# Side-chain replacements in a nanobody against a CheW-like protein

The target is a CheW-like domain-containing protein from Candidatus Firestonebacteria.

Target sequence: MIQEKQFSLLLFSISGNKYFIDINFLLEIIPFQAITRLPGSSEKITGITNYRGQIIGVFDLPQILNITEDKDRKNRIIVVKNNKENFGFAVSRVFEVAYINKDDIKKSYGMFTFIASYKGEEIEVLNPAKISQEEK

Starting nanobody, numbered sequentially rather than by an antibody scheme: EVQLVESGGGLVQPGGSLRLSCVGSGRNFVLLAVGWYRQAPGQEPEFLARITLGGRATYADSVKGRFTISRDLAKSTVYLQMDYLKPEDTAVYYCNARSSYSDEDAWGQGTQVTVSS

Folding the sequences together gives this model.
């Protein structure tokens, strides 16, 4: 009997670029809300916001991923669990959960854990641990 | 479209335990917060517990310490473990799945829990 493992991946977009994130890293998806800019913070951080009474940092995912144009309005914040501190990032759209078999993934590097094949496209799976790491 | 099915209800003696299950269908069920409610005949519905996508649980004071909500994202299932059951816990138990960012709101059909000698 062959044992198959599936990944449960949330499909979302930023500036017309589609990405996945494993739902096991998620705390919540919330409506977009105001982000307070912190003077002197990294260019990879948009600011802070209030998540259910907790102040969390909101990372600038386009800056982290080197996306050169961000034309779409952000409509949701994805809130992520992290070993050190929870954080968020704003996204243009949230689509659906995709259930991806192990056979439909390929190894990736850097900010991405895997590349997943879904509906005829190859879509990068974001590694949230890499987002929160300090970069110089 | 999300649909919910409760199970695990039944007859149990006072002091006993039951574990309720809420199985969700639809590809996006796992993104929703899931809550348990109960209603006895002639009474208003009562909130019991809620668990978010990330596993944060909130409990009504009336059941804190006796009931435990948990979820298994891989199985699309939310559980309510009910311990030290009392006759006043007799009710129909419903699960509810709700989005924090859209108008999605789904209810199950309920499962009967009866606590009696």
């Amino acid at each position: 009997m062959i044992q198959e493992k599936q990944f449960s991946l949330l499909l979302f977009s930023i500036s017309g670029n589609k990405y996945f994130i494993d739902i096991n890293f998620l705390l919540e998806i919330i409506p977009f809300q105001a982000i307070t800019r912190l003077p002197g913070s990294s260019e990879k951080i948009t600011g802070i916001t209030n998540y259910r009474g907790q102040i969390i940092g909101v990372f600038d995912l386009p800056q982290i991923l080197n996306i050169t144009e961000d034309k779409d309005r952000k409509n949701r914040i994805i809130v992520v669990k992290n070993n050190k501190e929870n954080f968020g990032f704003a996204v243009s759209r949230v689509f659906e959960v995709a259930y991806i078999n192990k056979d439909d993934i390929k190894k990736s590097y850097g900010m991405f854990t895997f590349i997943a094949s879904y509906k005829g496209e190859e879509i990068e799976v974001l590694n949230p641990a890499k987002i929160s790491q300090e970069e110089k | 479209e999300v649909q919910l099915v409760e199970s695990g209800g039944g007859l149990v003696q006072p002091g006993g335990s039951l574990r309720l299950s809420c199985v969700g269908s639809g590809r996006n069920f796992v993104l929703l917060a899931v809550g348990w409610y109960r209603q006895a005949p002639g009474q208003e519905p009562e909130f019991l517990a809620r668990i978010t996508l990330g596993g944060r649980a909130t409990y009504a004071d009336s059941v804190k310490g006796r009931f435990t909500i948990s979820r298994d994202l891989a199985k699309s299932t939310v559980y309510l473990q009910m311990d030290y059951l009392k006759p006043e816990d007799t009710a129909v138990y419903y699960c509810n799945a709700r989005s924090s960012y859209s108008d999605e709101d789904a209810w199950g059909q309920g499962t009967q829990v009866t606590v009696s000698s």

All structures and effects on binding described here are computed, not measured.

## Round 1: leucine in place of Tyr101

This replacement is predicted to impair binding severely. In the starting design, our first template, CDR3 residue Tyr101 lies against the target's Ile29, Ile30, Pro31 and Arg76. The variant has no reliable binding mode, perhaps because leucine alone cannot cover that broad patch.

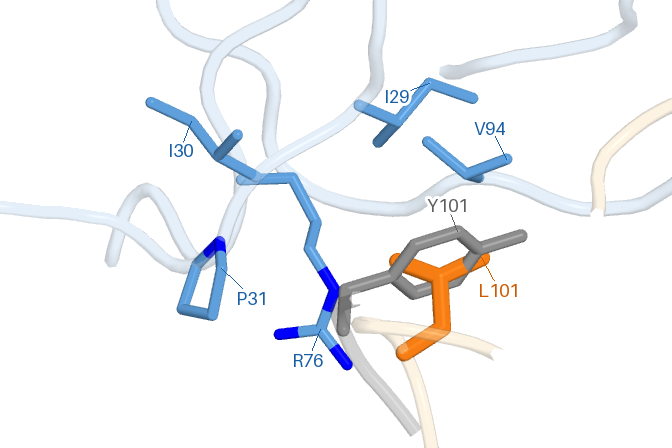
Leucine (orange) replaces Tyr101 (gray) near target residues Ile29, Ile30, Pro31 and Arg76 (blue). Dashes in these pictures mark polar contacts in a single prediction; the text counts only contacts that most of the models share.

## Round 2: valine in place of Leu31

The variant underperforms badly in silico. Leu31, in CDR1, reaches a hydrophobic cluster formed by the target's Leu10, Ile29 and Val97. Valine may be too short in this template, although the complex is too uncertain to confirm it.

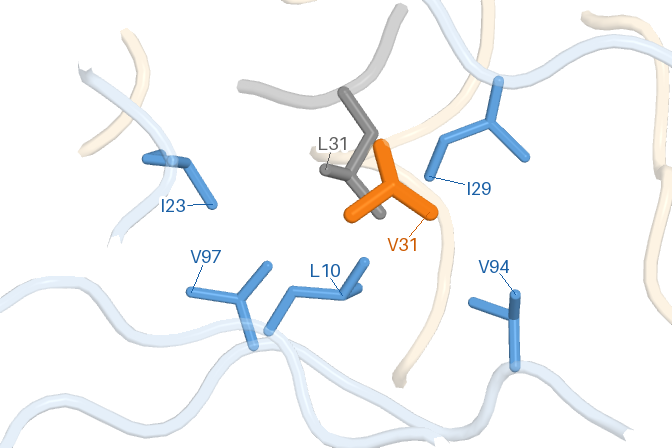
Valine replaces Leu31 near target Leu10, Ile29 and Val97.

## Round 3: histidine in place of Leu53

Histidine here is predicted to be very harmful. CDR2 residue Leu53 rests on the target's Leu26, and a polar ring plausibly makes a poorer partner for that nonpolar side chain. No dependable new contacts emerge.

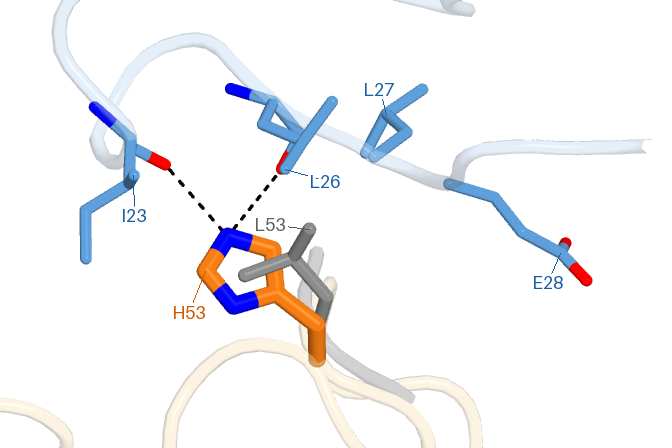
Histidine replaces Leu53 near target Leu26, Leu27 and Glu28.

## Round 4: isoleucine in place of Leu31 and Thr52, arginine in place of Tyr101

This design is predicted to bind far more weakly. The binder's Thr52 only grazes target Leu27, whereas its Leu31 and Tyr101 both cover hydrophobic surface. Disturbing that packing could explain why the nanobody finds no clear placement.

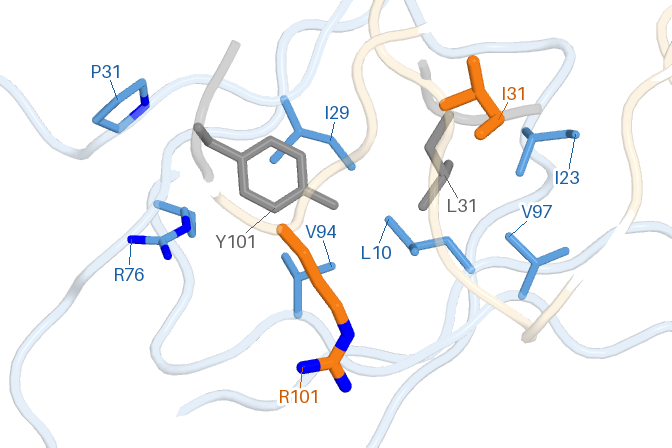
Arg101 and Ile31 are overlaid on the template's pose near target Ile29, Arg76 and Val97.

## Round 5: phenylalanine in place of Arg27, tyrosine in place of Leu31, arginine in place of Tyr101

The combination is predicted to be highly damaging. The binder's Arg27 lies along target Glu96 and hydrogen-bonds to the backbone of target Val97, which a phenylalanine side chain cannot do. The packing at binder positions 31 and 101 is also at stake, and without a trustworthy structure the causes stay entangled.

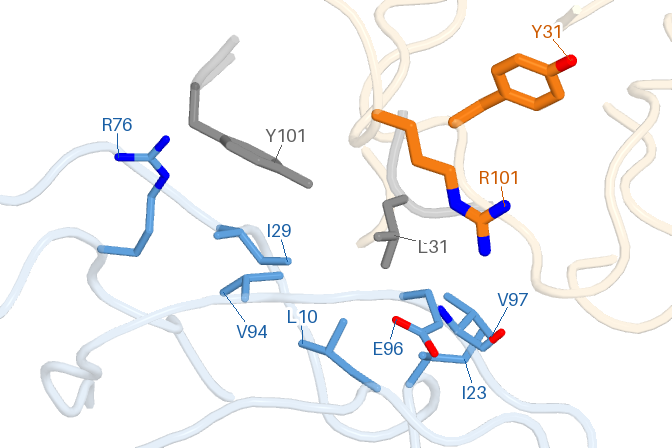
Arg101 and Tyr31 are superimposed on the template near target Leu10, Ile29 and Arg76.

## Round 6: proline in place of Gly54, alanine in place of Ser100, aspartate in place of Tyr101

These replacements are predicted to impair binding greatly. The binder's Gly54 hydrogen-bonds, backbone to backbone, with target Leu27, while its Ser100 bonds to target Glu28 and the Ile29 backbone. Proline lacks an amide hydrogen, alanine lacks a hydroxyl, and aspartate brings charge to a largely nonpolar patch. Any of these might account for the ill-defined complex.

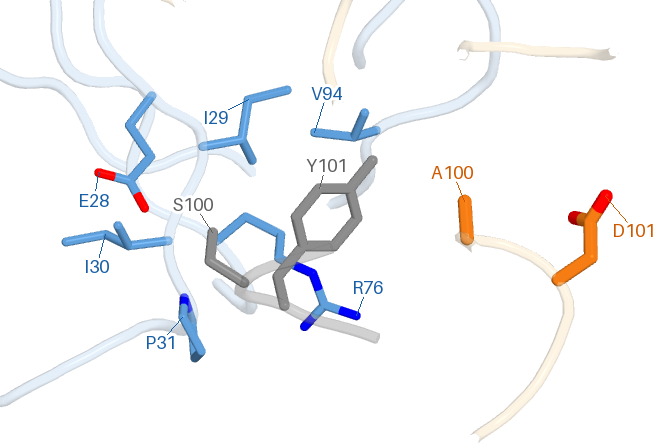
Asp101 and Ala100 are overlaid on the template near target Glu28, Ile29 and Arg76.

## Round 7: tyrosine in place of Asn28, phenylalanine in place of Val30, aspartate in place of Arg56

In silico, this variant underperforms by a wide margin. The binder's Asn28 hydrogen-bonds to the target's Val97 backbone, and its Val30 meets target Ile23 and Val97. Aspartate could relieve repulsion from target Arg52, but the new rings may crowd CDR1. The variant's own contacts are unresolved, and the starting design remains the template.

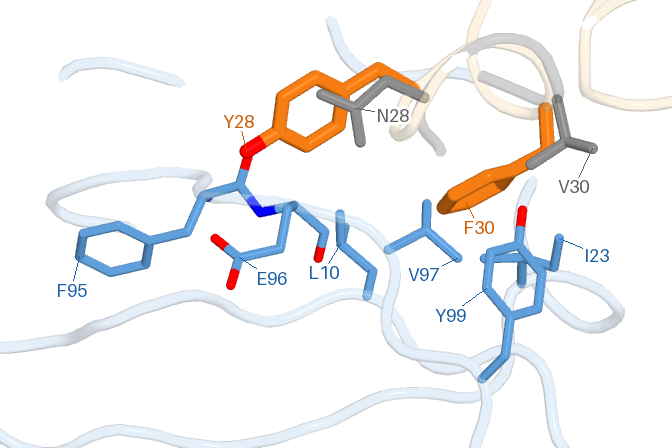
Phe30 and Tyr28 are superimposed on the template near target Ile23, Glu96 and Val97.

## Round 8: tyrosine in place of Arg56, aspartate in place of Arg98, leucine in place of Tyr101

Together these replacements are predicted to improve binding, and they enter the template. The binder's Arg56 sits close to the equally positive target Arg52; Tyr56 instead packs against that arginine and target Leu27, probably easing repulsion. Binder position 98 has no lasting contact before or after, and Leu101 leaves the tyrosine's patch for target Val94.

Elsewhere, the binder's Arg27 gains a salt bridge to target Glu96 and its Thr52 a hydrogen bond to the target's Leu27 backbone, though its Arg50 now approaches target Arg52. Leu101 alone underperforms in round 1, so its effect appears to depend on the accompanying replacements.

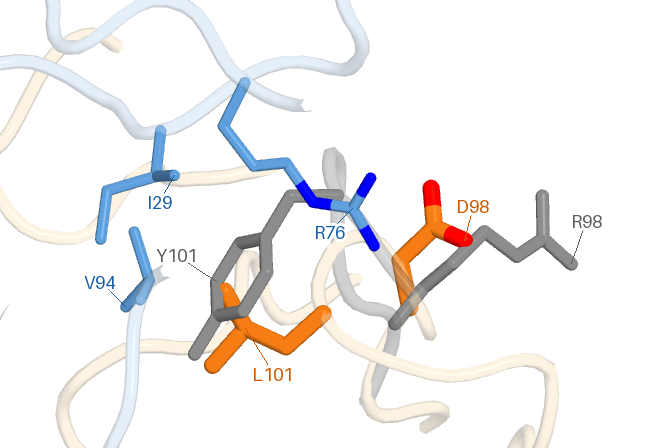
Leu101 and Asp98 appear with target Ile29, Arg76 and Val94, with the previous binder overlaid on the new pose.

## Round 9: tyrosine in place of Arg27, methionine in place of Gly54, phenylalanine in place of Leu101

The variant is predicted to bind much more weakly than the new template. Tyrosine cannot keep Arg27's salt bridge with target Glu96, and methionine may disturb Gly54's backbone bonds to target Leu27 and Lys81. No credible complex is available to test either explanation.

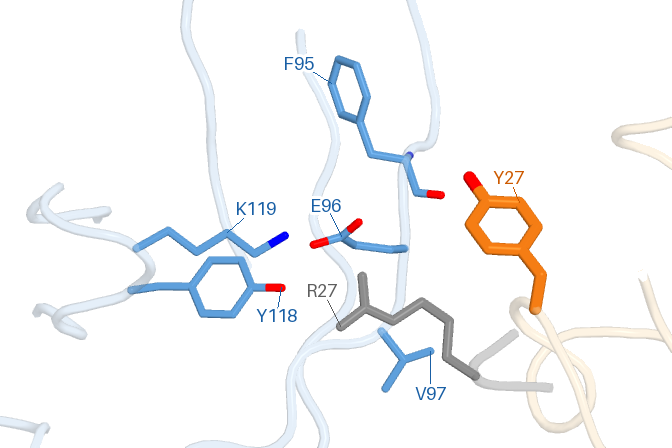
Tyr27 is overlaid on the template near target Glu96, Tyr118 and Lys119.

## Round 10: phenylalanine in place of Val30

This single replacement is predicted to be very damaging. The binder's Val30 now only brushes target Ile23, Val97 and Tyr99, yet enlarging it leaves the docking uncertain. A light contact, it seems, need not mean room for a ring.

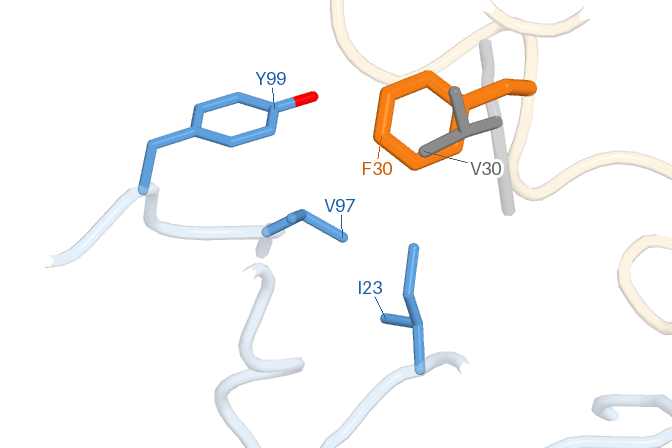
Phenylalanine replaces Val30 near target Ile23, Val97 and Tyr99.

## Round 11: glutamine in place of Leu31, glutamate in place of Tyr56, arginine in place of Thr58

The set underperforms heavily in silico. With no reliable new structure, the old contacts offer the only clues. Glutamine would put a polar group among target Leu10, Ile29 and Val97, glutamate removes the ring lying on target Leu27 and Arg52, and arginine adds positive charge near that same Arg52.

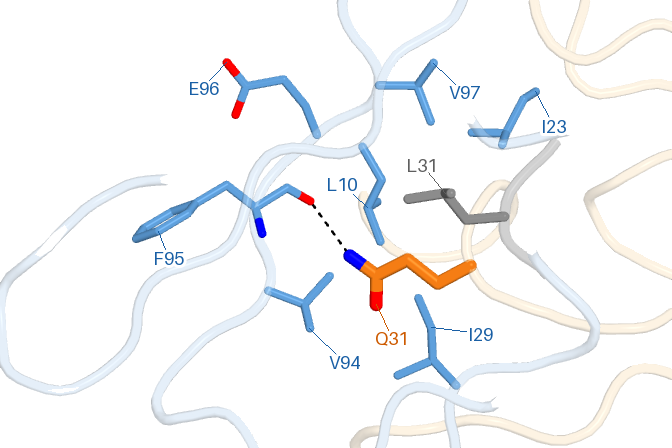
Glutamine replaces Leu31 near target Leu10, Ile29 and Val97.

## Round 12: glycine in place of Leu31

Removing this side chain is predicted to be severely harmful. Glycine has nothing to bury against target Leu10, Ile29 and Val97, and the nanobody loses its defined position, suggesting that residue 31 is a hydrophobic anchor.

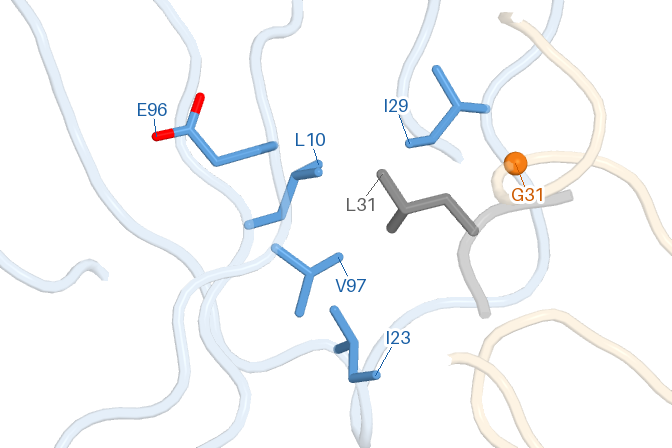
Glycine replaces Leu31 beside target Leu10, Ile29 and Val97.

## Round 13: valine in place of Leu31, proline in place of Leu53, isoleucine in place of Ser100

This variant outperforms the template in silico and succeeds it. Val31 gives up target Leu10, keeps Ile29 and Val97, and adds Ile23 and Leu26. Pro53 trades leucine's contacts with target Ile23 and Leu26 for Leu27 and Glu28. Ile100 loses serine's hydrogen bond to target Ile29 but covers Ile29, Ile30, Pro31 and Arg76, keeping a backbone bond to Arg76. The binder's Val30 also settles against target Ile23, while its Thr52 loses the bond to target Leu27.

Ile100 thus occupies the patch vacated by Tyr101. Valine, which underperforms alone in round 2, may fit now because its surroundings have changed, but no replacement can be credited separately.

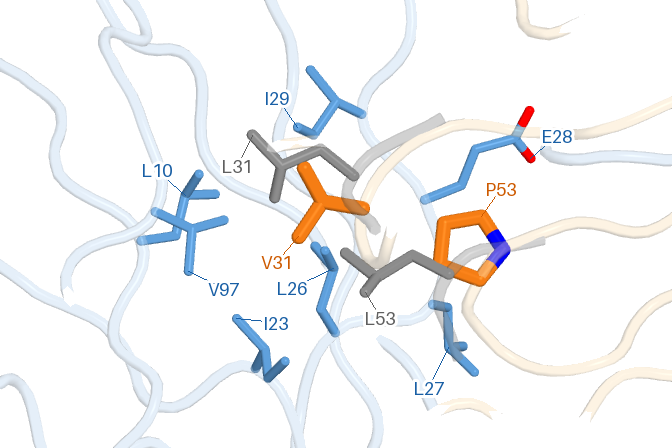
Valine replaces Leu31 and proline replaces Leu53 near target Ile23, Leu26, Leu27 and Ile29.

## Round 14: glutamine in place of Gly54, lysine in place of Tyr56, isoleucine in place of Leu101

The trio is predicted to impair binding sharply. Lysine returns positive charge to the vicinity of target Arg52, glutamine may strain the backbone bond to target Leu27, and isoleucine could meet target Val94 differently. The resulting complex is too doubtful to separate these possibilities.

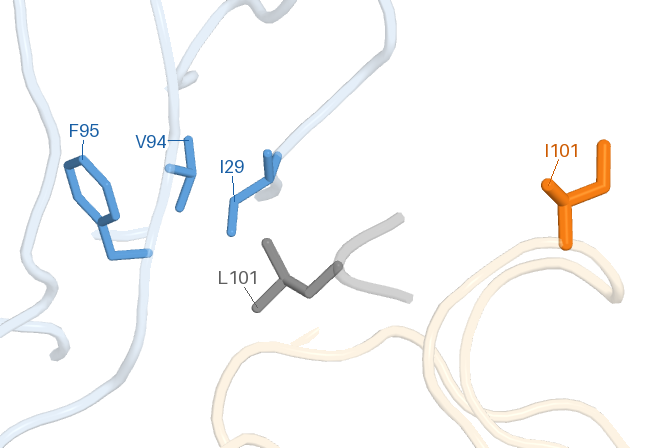
Ile101 is superimposed on the template near target Ile29, Val94 and Phe95.

## Round 15: glutamate in place of Arg27, histidine in place of Gly54, isoleucine in place of Tyr56

Far weaker binding is predicted for this design. The binder's Arg27 pairs with target Glu96 and hydrogen-bonds to target Tyr118, so reversing its charge may turn attraction into repulsion. The glycine beside target Leu27 and the ring on target Arg52 also disappear, and no convincing arrangement emerges.

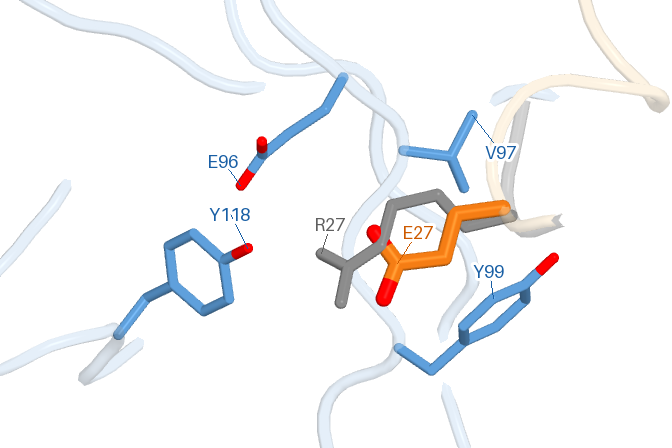
Glu27 is overlaid on the template near target Glu96, Tyr99 and Tyr118.

## Round 16: serine in place of Ala33

Serine is predicted to be advantageous and joins the template. Ala33 makes no consistent contact, Ser33 only skims target Glu28, and the binder's Arg27 loses a backbone hydrogen bond to target Tyr99. These contacts do not explain the gain.

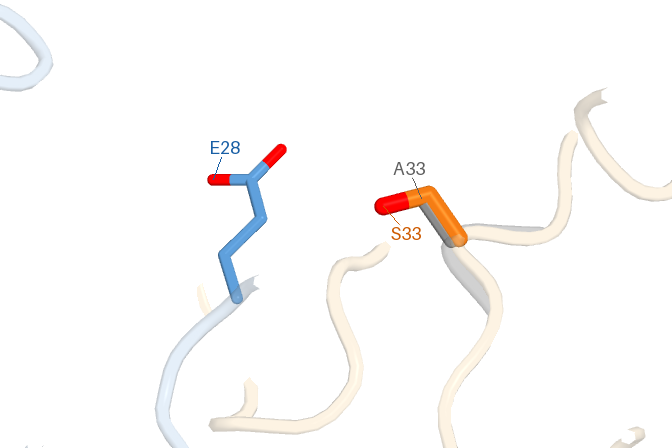
Serine replaces Ala33 near target Glu28.

## Round 17: phenylalanine in place of Leu101

This replacement is predicted to be harmful and is not kept. Phe101 retains target Val94 and adds Phe95, and the binder's Val30 gains target Val97. However, its Ile100 loses target Ile30 and Pro31, and its Arg27 loses the bond to target Tyr118. The larger ring seems to gain contact at the expense of other residues.

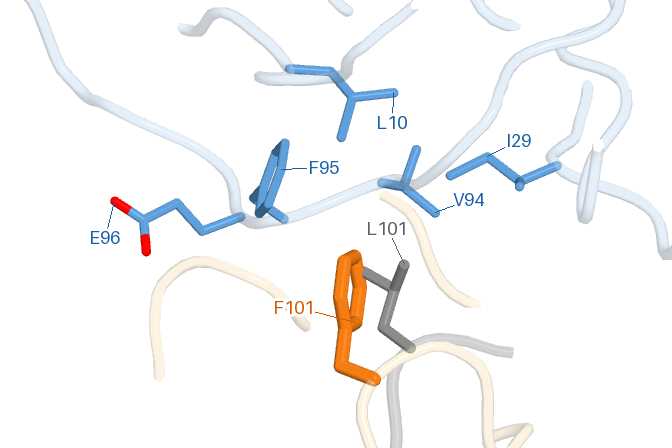
Phenylalanine replaces Leu101 near target Val94 and Phe95.

## Round 18: isoleucine in place of Val31, alanine in place of Ser33, aspartate in place of Thr58

The combination greatly underperforms in silico. Asp58 turns a marginal contact with target Arg52 into a salt bridge, Ile31 exchanges target Ile23 for Leu10, and Ala33 undoes round 16. Meanwhile the binder's Pro53 loses target Leu27, and its Ile100 loses target Ile30 and Pro31. The salt bridge apparently cannot offset the rest.

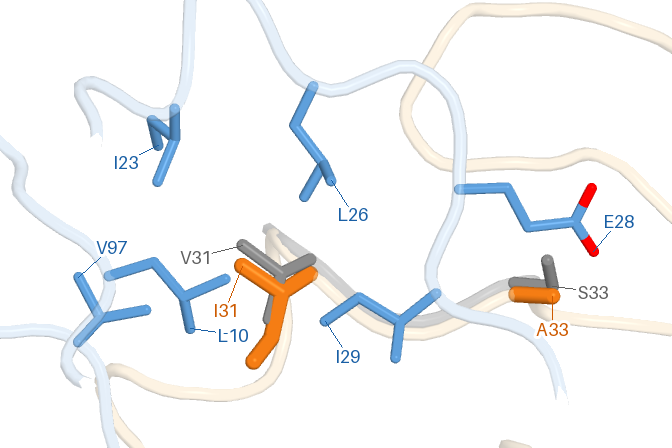
Isoleucine replaces Val31 and alanine replaces Ser33 near target Leu10, Ile23, Glu28 and Ile29.

## The final design

The round 16 template is the best overall and is predicted, with a confidently modelled interface, to bind far more tightly than the start. It carries Val31, Ser33, Pro53, Tyr56, Asp98, Ile100 and Leu101.

Final sequence: EVQLVESGGGLVQPGGSLRLSCVGSGRNFVVLSVGWYRQAPGQEPEFLARITPGGYATYADSVKGRFTISRDLAKSTVYLQMDYLKPEDTAVYYCNADSILSDEDAWGQGTQVTVSS

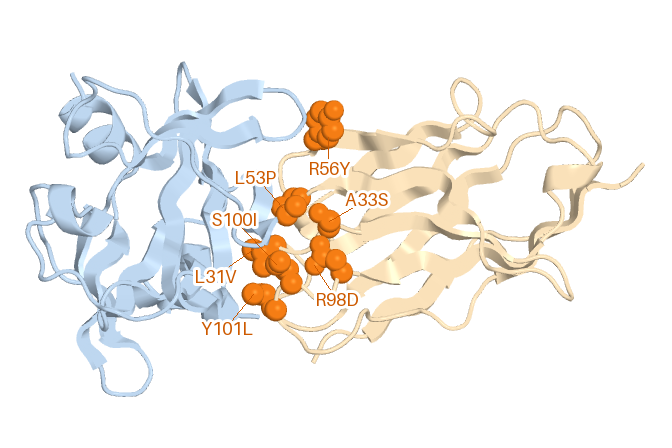
The final complex shows the target in pale blue, the nanobody in pale orange and the replaced side chains as orange spheres.

## What this target wants from a binder

The predictions favor hydrophobic coverage around target Ile29. Compact valines at binder positions 30 and 31 serve the side toward target Ile23, Ile100 covers the patch running to target Pro31 and Arg76, and Leu101 meets target Val94.

In CDR2, they favor Thr52 and Pro53 against target Glu28, Gly54 bonded to the target's Leu27 backbone, and neutral Tyr56 against target Arg52. In CDR1, they favor keeping Arg27 and Asn28 for hydrogen bonds to target Tyr118 and the Val97 backbone, along with Ser33 for reasons that remain unclear.

They disfavor phenylalanine at binder positions 30 and 101, glycine at 31 and histidine at 53. Replacing Arg27 or Gly54, or putting positive charge near target Arg52, also looks risky, though that evidence comes only from combinations. Finally, they favor judging side chains together: Val31 and Leu101 each underperform alone, yet both belong to the best computed design.